# Fitting a minibinder to a bacterial transposase

This site on a bacterial transposase poses a problem of mixed chemistry. Tryptophans and leucines offer nonpolar surface to bury, but they lie among charged and polar groups that need partners once water is displaced, and much of the site is loop. A 64-residue minibinder has to complement both kinds of surface. All structures and binding changes described here are computed predictions, not experimental observations.

The target sequence, possibly one domain of the protein: MLTPQHIWLAREPVDMRRGIDTLTQYITDHLHQPWQGEAAFVFCNKARSRIKVLRWDKHGVWLCLRRLHQGHFIWPRQGDVAWLLSPEQADWLMKGIDWQRVDGLDLTGWK

The starting binder: MSFREMVELFKSAKSKEELKRRAREQARELRAQGLSEEASKSYVNSALIRAAREGEVNLSLLNQ

Computed backbone of the complex, before any changes:
Amino acid sequence: MLTPQHIWLAREPVDMRRGIDTLTQYITDHLHQPWQGEAAFVFCNKARSRIKVLRWDKHGVWLCLRRLHQGHFIWPRQGDVAWLLSPEQADWLMKGIDWQRVDGLDLTGWK
Amino acid sequence: MSFREMVELFKSAKSKEELKRRAREQARELRAQGLSEEASKSYVNSALIRAAREGEVNLSLLNQ
């Protein structure tokens, strides 16, 4: 089963016509995160209406396109160029939930 | 440490203070790996939420 060790979100939108090879080059050139091994990278278009998930395992690579039935994906607009997502955050993202602001414990003042 | 290991670490905490200390440590470790403070706290919060849902301890007691 496909359980990547690292799930990365690319902050900047990309052209959804990009395929596996051009997105892999983009990761190498602009994101500087390891993509070999068991990793996944999530990209969106400018409108945040569609995402592509590029996912490696030890045998190959998948590229999946996802579109919500309603609404748009909630995406960071500033900060890191690549965001590490927990599996829980990735699940929230895929449902169109604001994955950064899911209420939980008060983390104010934590460093 | 993997996400699952982090969730288990939080579930094993025996007090609010111990849980907060562990969460603070994990956020610091993520920052040391290169994540921003915001990203580190968000990641750790997702593990805390999962741990609370899987454990018998509810979030209201932890937020008091």

Each round makes substitutions in the baseline, the best binder so far, and is judged against it.

Round 1. With p.Ala23Val and p.Ser42Glu, the binder is predicted to bind far more weakly. In the baseline, Ala23 in helix 2 rests against target Trp110, while Ser42 in helix 3 hydrogen-bonds to target Gln89 through both backbone and side chain. The variant has no reliable placement, and the two substitutions cannot be judged separately here.

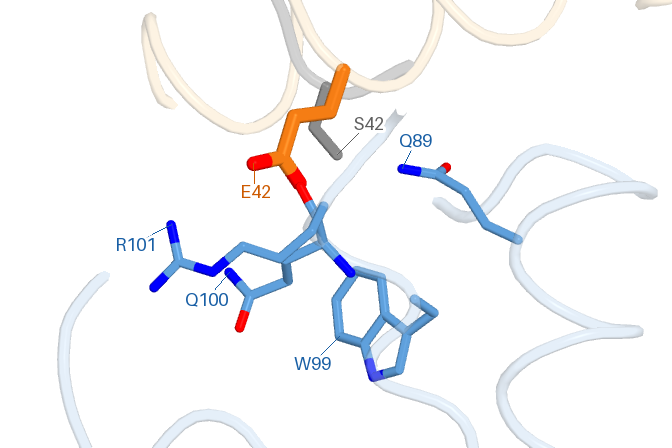
The site of p.Ser42Glu, with the old side chain in gray, the new one in orange and target Gln89, Trp99, Gln100 and Arg101 in blue. Only one of the repeated predictions is pictured each time, with dashes for its possible hydrogen bonds; the discussion ignores those that don't recur across predictions.

Round 2. The pair p.Lys41Asp and p.Leu61Phe comes out ahead in the prediction and enters the baseline. Lys41 in helix 3 lies against target Trp110 and hydrogen-bonds to its backbone, whereas Asp41 only grazes target Leu107 and Lys111. Binder Arg24 now bonds to that backbone instead, though the binder's tail loses some contacts. An acid may suit the neighborhood of target Lys111 better than another positive charge. Neither residue at tail position 61 touches the target steadily, but that substitution could also contribute.

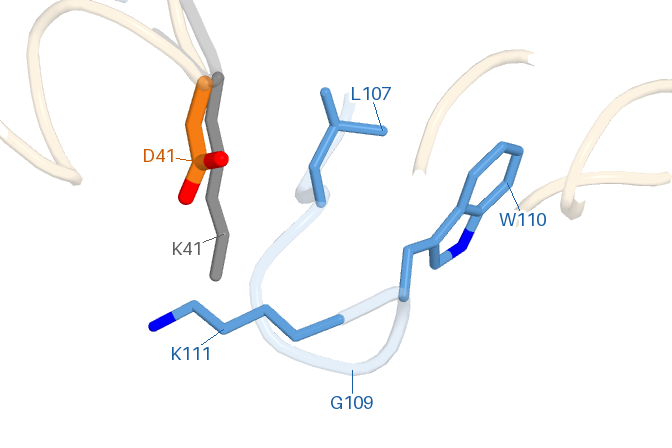
The site of p.Lys41Asp, with target Leu107, Trp110 and Lys111.

Round 3. On its own, p.Ser46His is predicted to be very harmful. Ser46 in helix 3 hydrogen-bonds to target Ser86 and fits against target Gln89 and Trp92. With histidine, the model finds no convincing complex, which suggests that a ring is too bulky for this space.

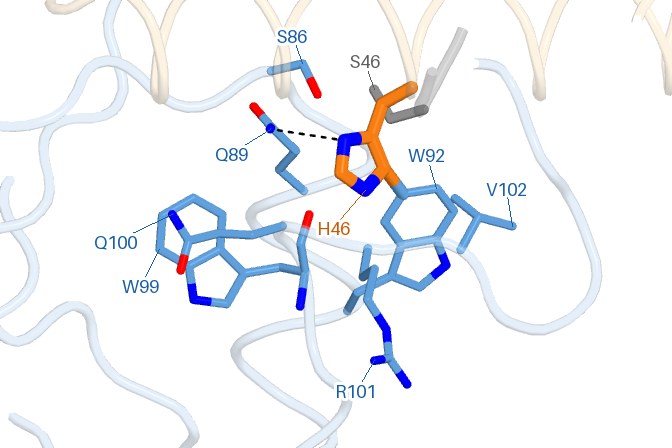
The site of p.Ser46His, with target residues including Ser86, Gln89 and Trp92.

Round 4. The substitution p.Ser42His makes the design much less likely to bind, by the model. No dependable binding arrangement remains, and this time position 42 alone is responsible. Histidine can form hydrogen bonds, but probably cannot reproduce serine's close approach to target Gln89.

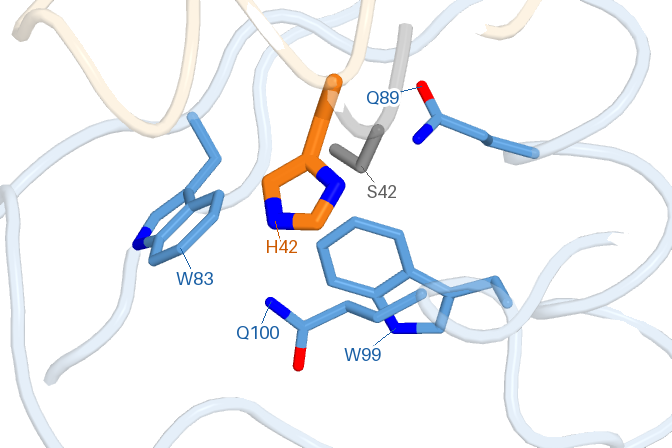
The site of p.Ser42His, with target Trp83, Gln89, Trp99 and Gln100.

Round 5. Combining p.Ser42Phe with p.Leu62Met puts the design far behind in the prediction. Phenylalanine removes the hydroxyl that bonds to target Gln89, while methionine replaces a tail leucine lying on target Leu105 and Trp110. The complex is again uncertain. Methionine's effect is unknown, but setbacks with glutamate, histidine and phenylalanine suggest that position 42 needs a small, polar residue.

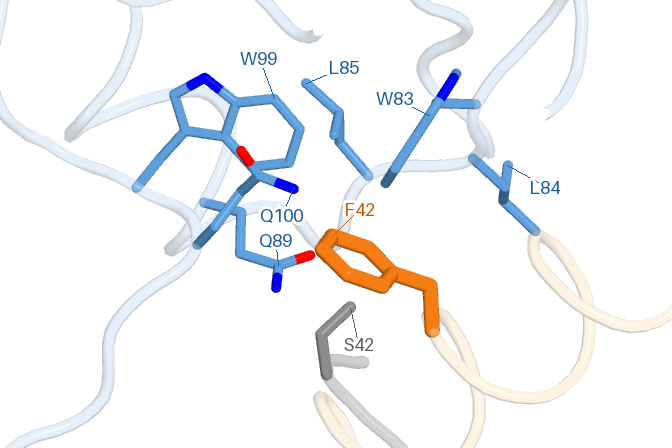
The site of p.Ser42Phe, with target residues including Trp83, Leu85 and Gln89.

Round 6. With p.Asn45Val and p.Asn58Asp, the binder is predicted to bind more tightly, and both are carried forward. Asn45 in helix 3 touches target Leu107, while Val45 also reaches target Leu105 and Asp106. Binder Ile49 gains contact with target Leu105 and binder Phe61 with target Trp110, although binder Leu48 loses contacts. A compact nonpolar group plausibly suits this leucine-bearing loop. Tail position 58 makes no lasting contact before or after, but its effect is not isolated.

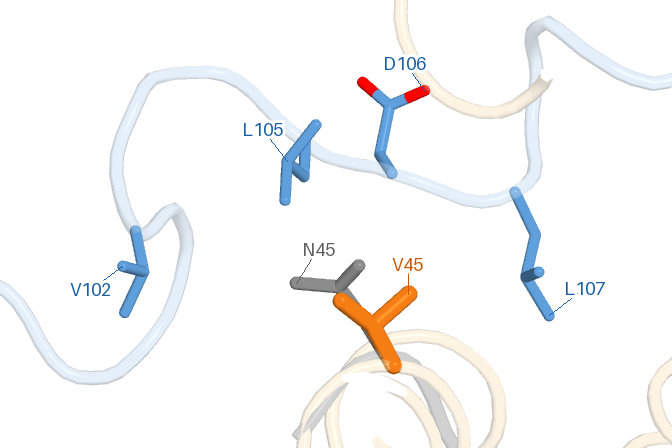
The site of p.Asn45Val, with target Val102, Leu105, Asp106 and Leu107.

Round 7. The single substitution p.Leu35Pro is predicted to be helpful and joins the baseline. Both residues touch target Leu84 from the loop before helix 3, and neighboring binder Ser36 recovers a backbone hydrogen bond to target Asp80 seen in the starting design. Proline restricts backbone rotation, so it may hold the loop in a suitable shape.

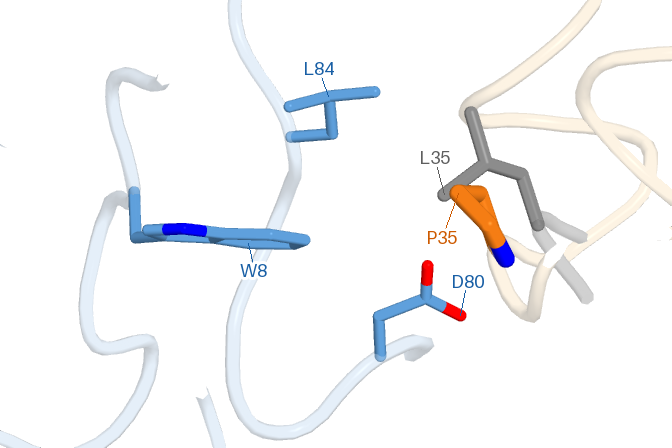
The site of p.Leu35Pro, with target Trp8, Asp80 and Leu84.

Round 8. Together, p.Ala27Ile and p.Gln33Phe make the design more likely to bind, by the model, and both helix 2 substitutions are kept. Ile27 preserves alanine's contact with target Trp110. Gln33 has no steady partner, whereas Phe33 settles against target His6, Trp8 and Leu84. Covering this aromatic and aliphatic patch is a plausible source of the gain, though isoleucine may share the credit.

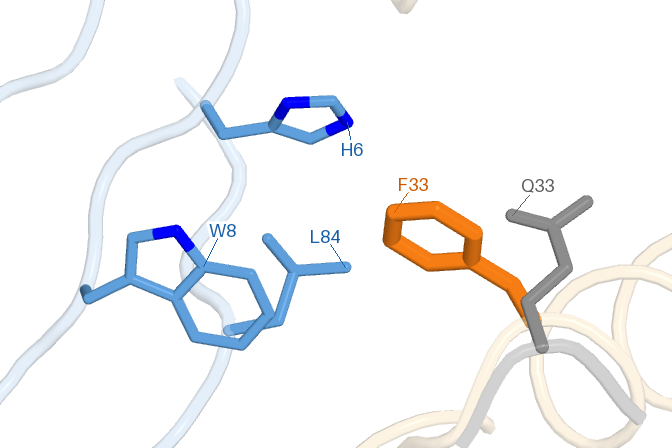
The site of p.Gln33Phe, with target His6, Trp8 and Leu84.

Round 9. The variant carrying p.Ser46Tyr and p.Ile49Leu is predicted to bind much more weakly. The binder shifts, and Tyr46 touches target Glu88, Gln89 and Val102 without serine's hydrogen bond to target Ser86. One helical turn along, Ile49 nestles against target Trp92, Val102 and Leu105, but Leu49 holds no stable contact. Crowding at position 46 would agree with round 3, so leucine itself may not be at fault.

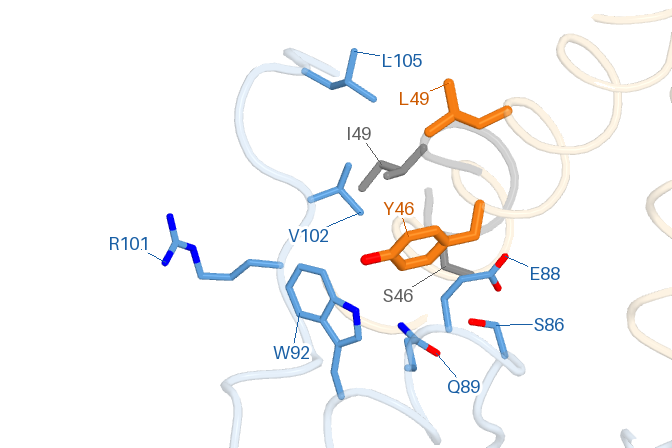
The sites of p.Ser46Tyr and p.Ile49Leu, with target residues including Ser86, Gln89, Trp92 and Val102.

Round 10. Introducing p.Glu38Met and p.Tyr43Gln is predicted to be highly harmful. In the baseline's helix 3, Glu38 leans on target Trp83 and Tyr43 covers target Leu84, Leu85 and Ser86. The variant cannot be positioned with confidence. Losing tyrosine's broad ring is a reasonable explanation, but neither substitution is tested alone.

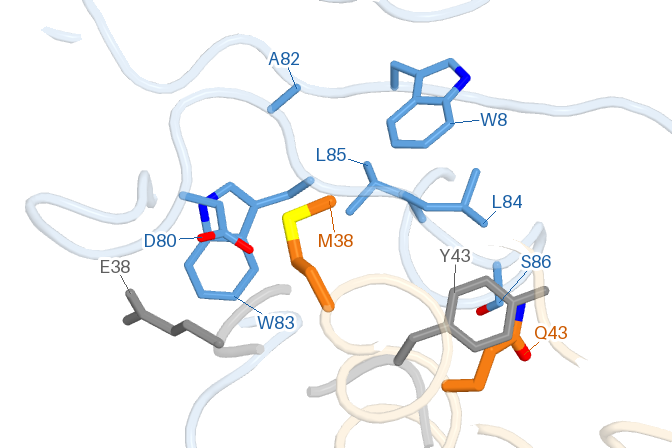
The sites of p.Tyr43Gln and p.Glu38Met, with target residues including Trp83, Leu84, Leu85 and Ser86.

Round 11. The pair p.Ile49Asn and p.Arg50Trp comes out far behind in the prediction. Asn49 merely brushes target Asp103 and Leu105, giving up isoleucine's hydrophobic packing. Trp50 still touches target Glu88 but cannot form arginine's salt bridge, and binder Ser42 loses its backbone bond to target Gln89. Either chemical mismatch could account for the decline.

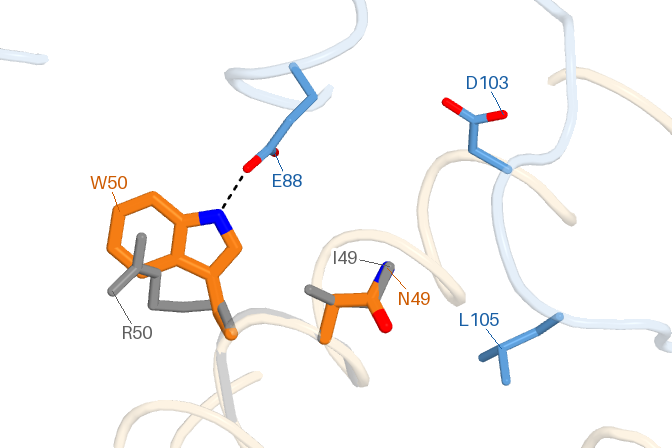
The sites of p.Ile49Asn and p.Arg50Trp, with target Glu88, Asp103 and Leu105 and the old binder laid onto the new pose.

Round 12. With p.Ser36Lys alone, predicted binding is far weaker. Ser36 ties its loop to target Asp80 through backbone and side-chain hydrogen bonds, whereas Lys36 hardly meets that residue. Binder Phe33 also loses part of its packing, and binder Glu37 its salt bridge to target Lys111. An opposite charge apparently cannot replace a short, well-placed hydroxyl.

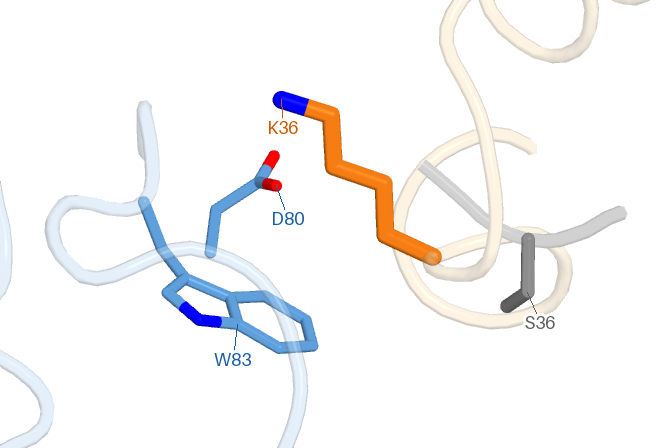
The site of p.Ser36Lys, with target Asp80 and Trp83 and the old binder laid onto the new pose.

Round 13. Pairing p.Ser36Lys with p.Asn63Lys leaves the design much less likely to bind, by the model. Here Lys36 lies against target Asp80 and keeps the backbone bond, but the side-chain bond is still missing, a likely common cause with round 12. In the tail, Lys63 rests on target Leu105, which Asn63 only skims. Binder Arg31 also approaches target Lys111, a potentially repulsive pairing.

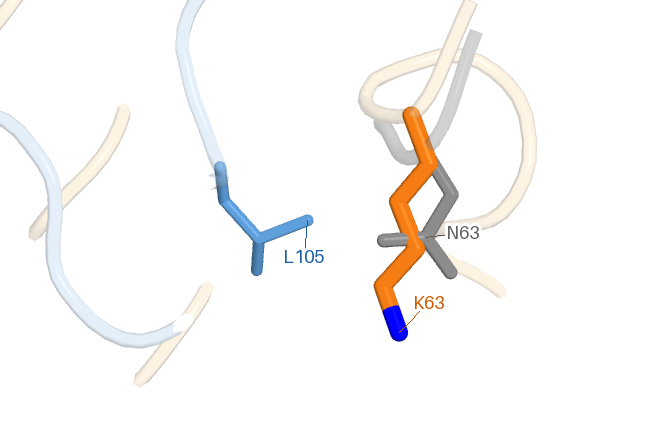
The site of p.Asn63Lys, with target Leu105.

Round 14. The substitutions p.Ala23Trp and p.Arg53Trp are predicted to be very harmful together. Trp23 keeps alanine's contact with target Trp110, but binder Lys20 and Arg24 lose theirs, perhaps through crowding. In helix 3, Trp53 gives up arginine's salt bridge to target Glu88 and finds no steady replacement. Either loss may matter.

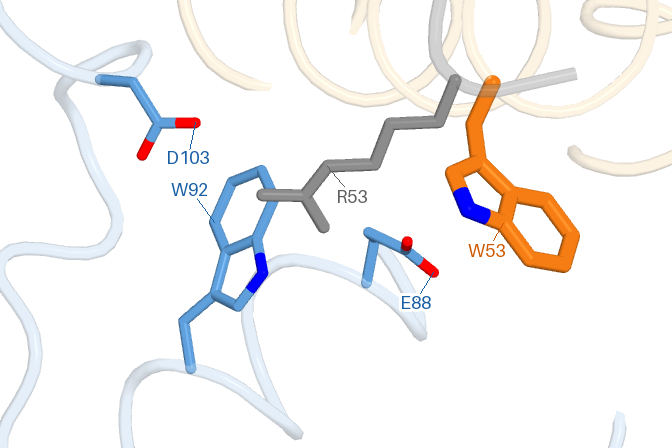
The site of p.Arg53Trp, with target Glu88, Trp92 and Asp103.

Round 15. With p.Val45Tyr, the design falls far behind in the prediction. Val45 sits against target Leu107 in the baseline, while the tyrosine variant yields no trustworthy complex. Since asparagine and valine both fit here, the ring is probably too large.

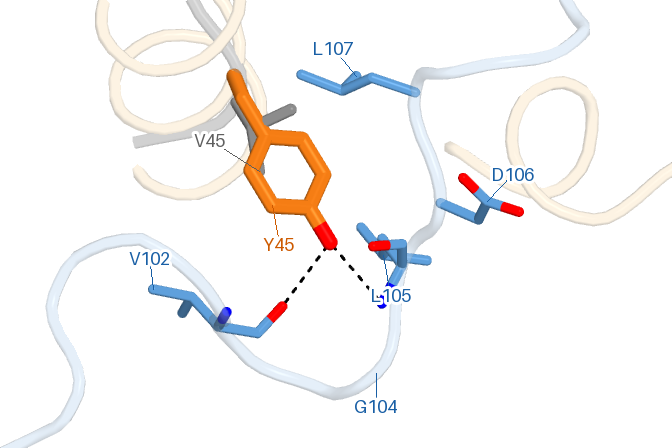
The site of p.Val45Tyr, with target residues including Leu105, Asp106 and Leu107.

Round 16. A binder bearing p.Phe3Ile and p.Phe33Trp is predicted to bind far more weakly. Phe3 in helix 1 lies across target Ser86, Pro87 and Glu88, and Phe33 covers target His6, Trp8 and Leu84. Isoleucine removes one flat ring and tryptophan enlarges the other, but the variant's placement is too uncertain to show which matters.

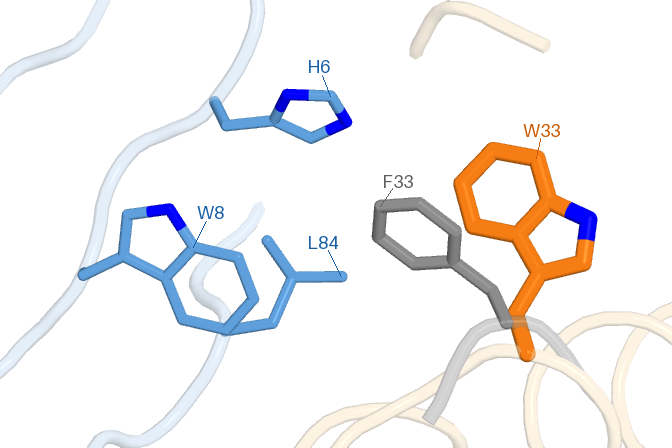
The site of p.Phe33Trp, with target His6, Trp8 and Leu84 and the variant laid onto the earlier design's pose.

Round 17. The combination of p.Ala39Gln and p.Asp41Asn comes out behind in the prediction, though less severely. Gln39 in helix 3 retains alanine's contact with target Trp83 and adds hydrogen bonds to target Asp80 and the backbone of target Ala82 and Leu84. However, Asn41 lacks the salt bridge that Asp41 by now makes with target Lys111, and only grazes target Leu107 and Thr108. Binder Glu37 loses its bridge to the same lysine, and binder Ser36 its backbone bond to target Asp80. These losses seem to outweigh the new bonds.

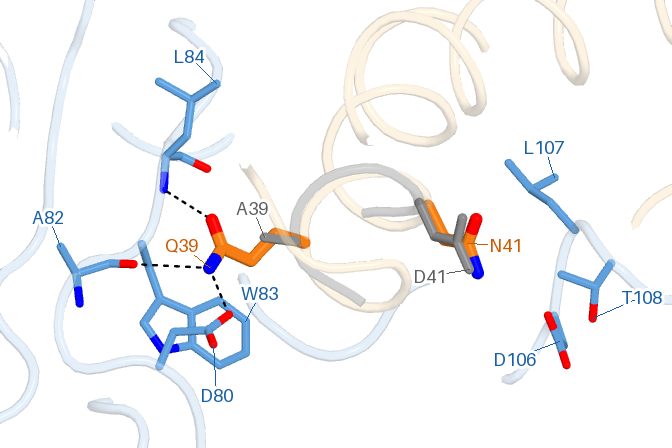
The sites of p.Ala39Gln and p.Asp41Asn, with target residues including Asp80, Trp83, Leu84 and Leu107.

The best design overall is the baseline from round 8, which is predicted to bind far more tightly than the start and has a confidently modelled interface. It carries p.Ala27Ile, p.Gln33Phe, p.Leu35Pro, p.Lys41Asp, p.Asn45Val, p.Asn58Asp and p.Leu61Phe.

Its sequence: MSFREMVELFKSAKSKEELKRRAREQIRELRAFGPSEEASDSYVVSALIRAAREGEVDLSFLNQ

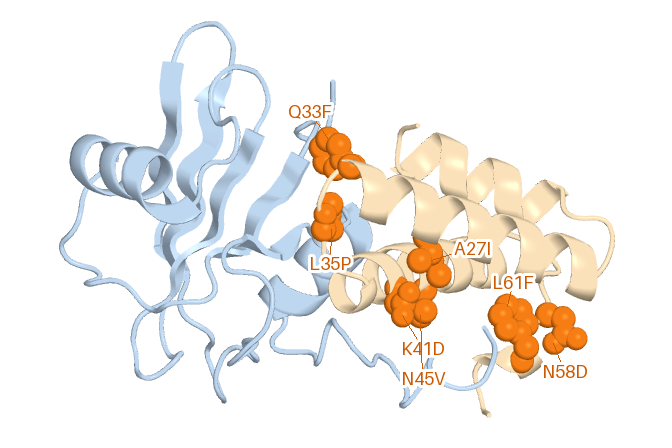
The whole final complex, with the target in pale blue, the binder in pale orange and side chains that differ from the start as orange spheres.

For this target, the predictions favor an interface built around binder helix 3, with compact residues at its center. Serines at positions 42 and 46 bond to target Gln89 and Ser86, while branched, nonpolar Val45 and Ile49 cover target Trp92, Val102, Leu105 and Leu107. Complementary charges flank them: binder Glu37 and Asp41 meet target Lys111, and binder Arg50 and Arg53 meet target Glu88.

Around that center, the favored binder has Pro35 and Ser36 in the loop facing target Asp80, aromatic rings at positions 3, 33 and 43, and both helix 2 and the tail against target Trp110. The predictions argue against bulky side chains at 42, 45 and 46, and against lysine at 36. Less directly, because the evidence comes from paired substitutions, they also discourage a polar residue at 49, changes to those aromatic rings, and trading salt bridges for extra bulk or hydrogen bonds.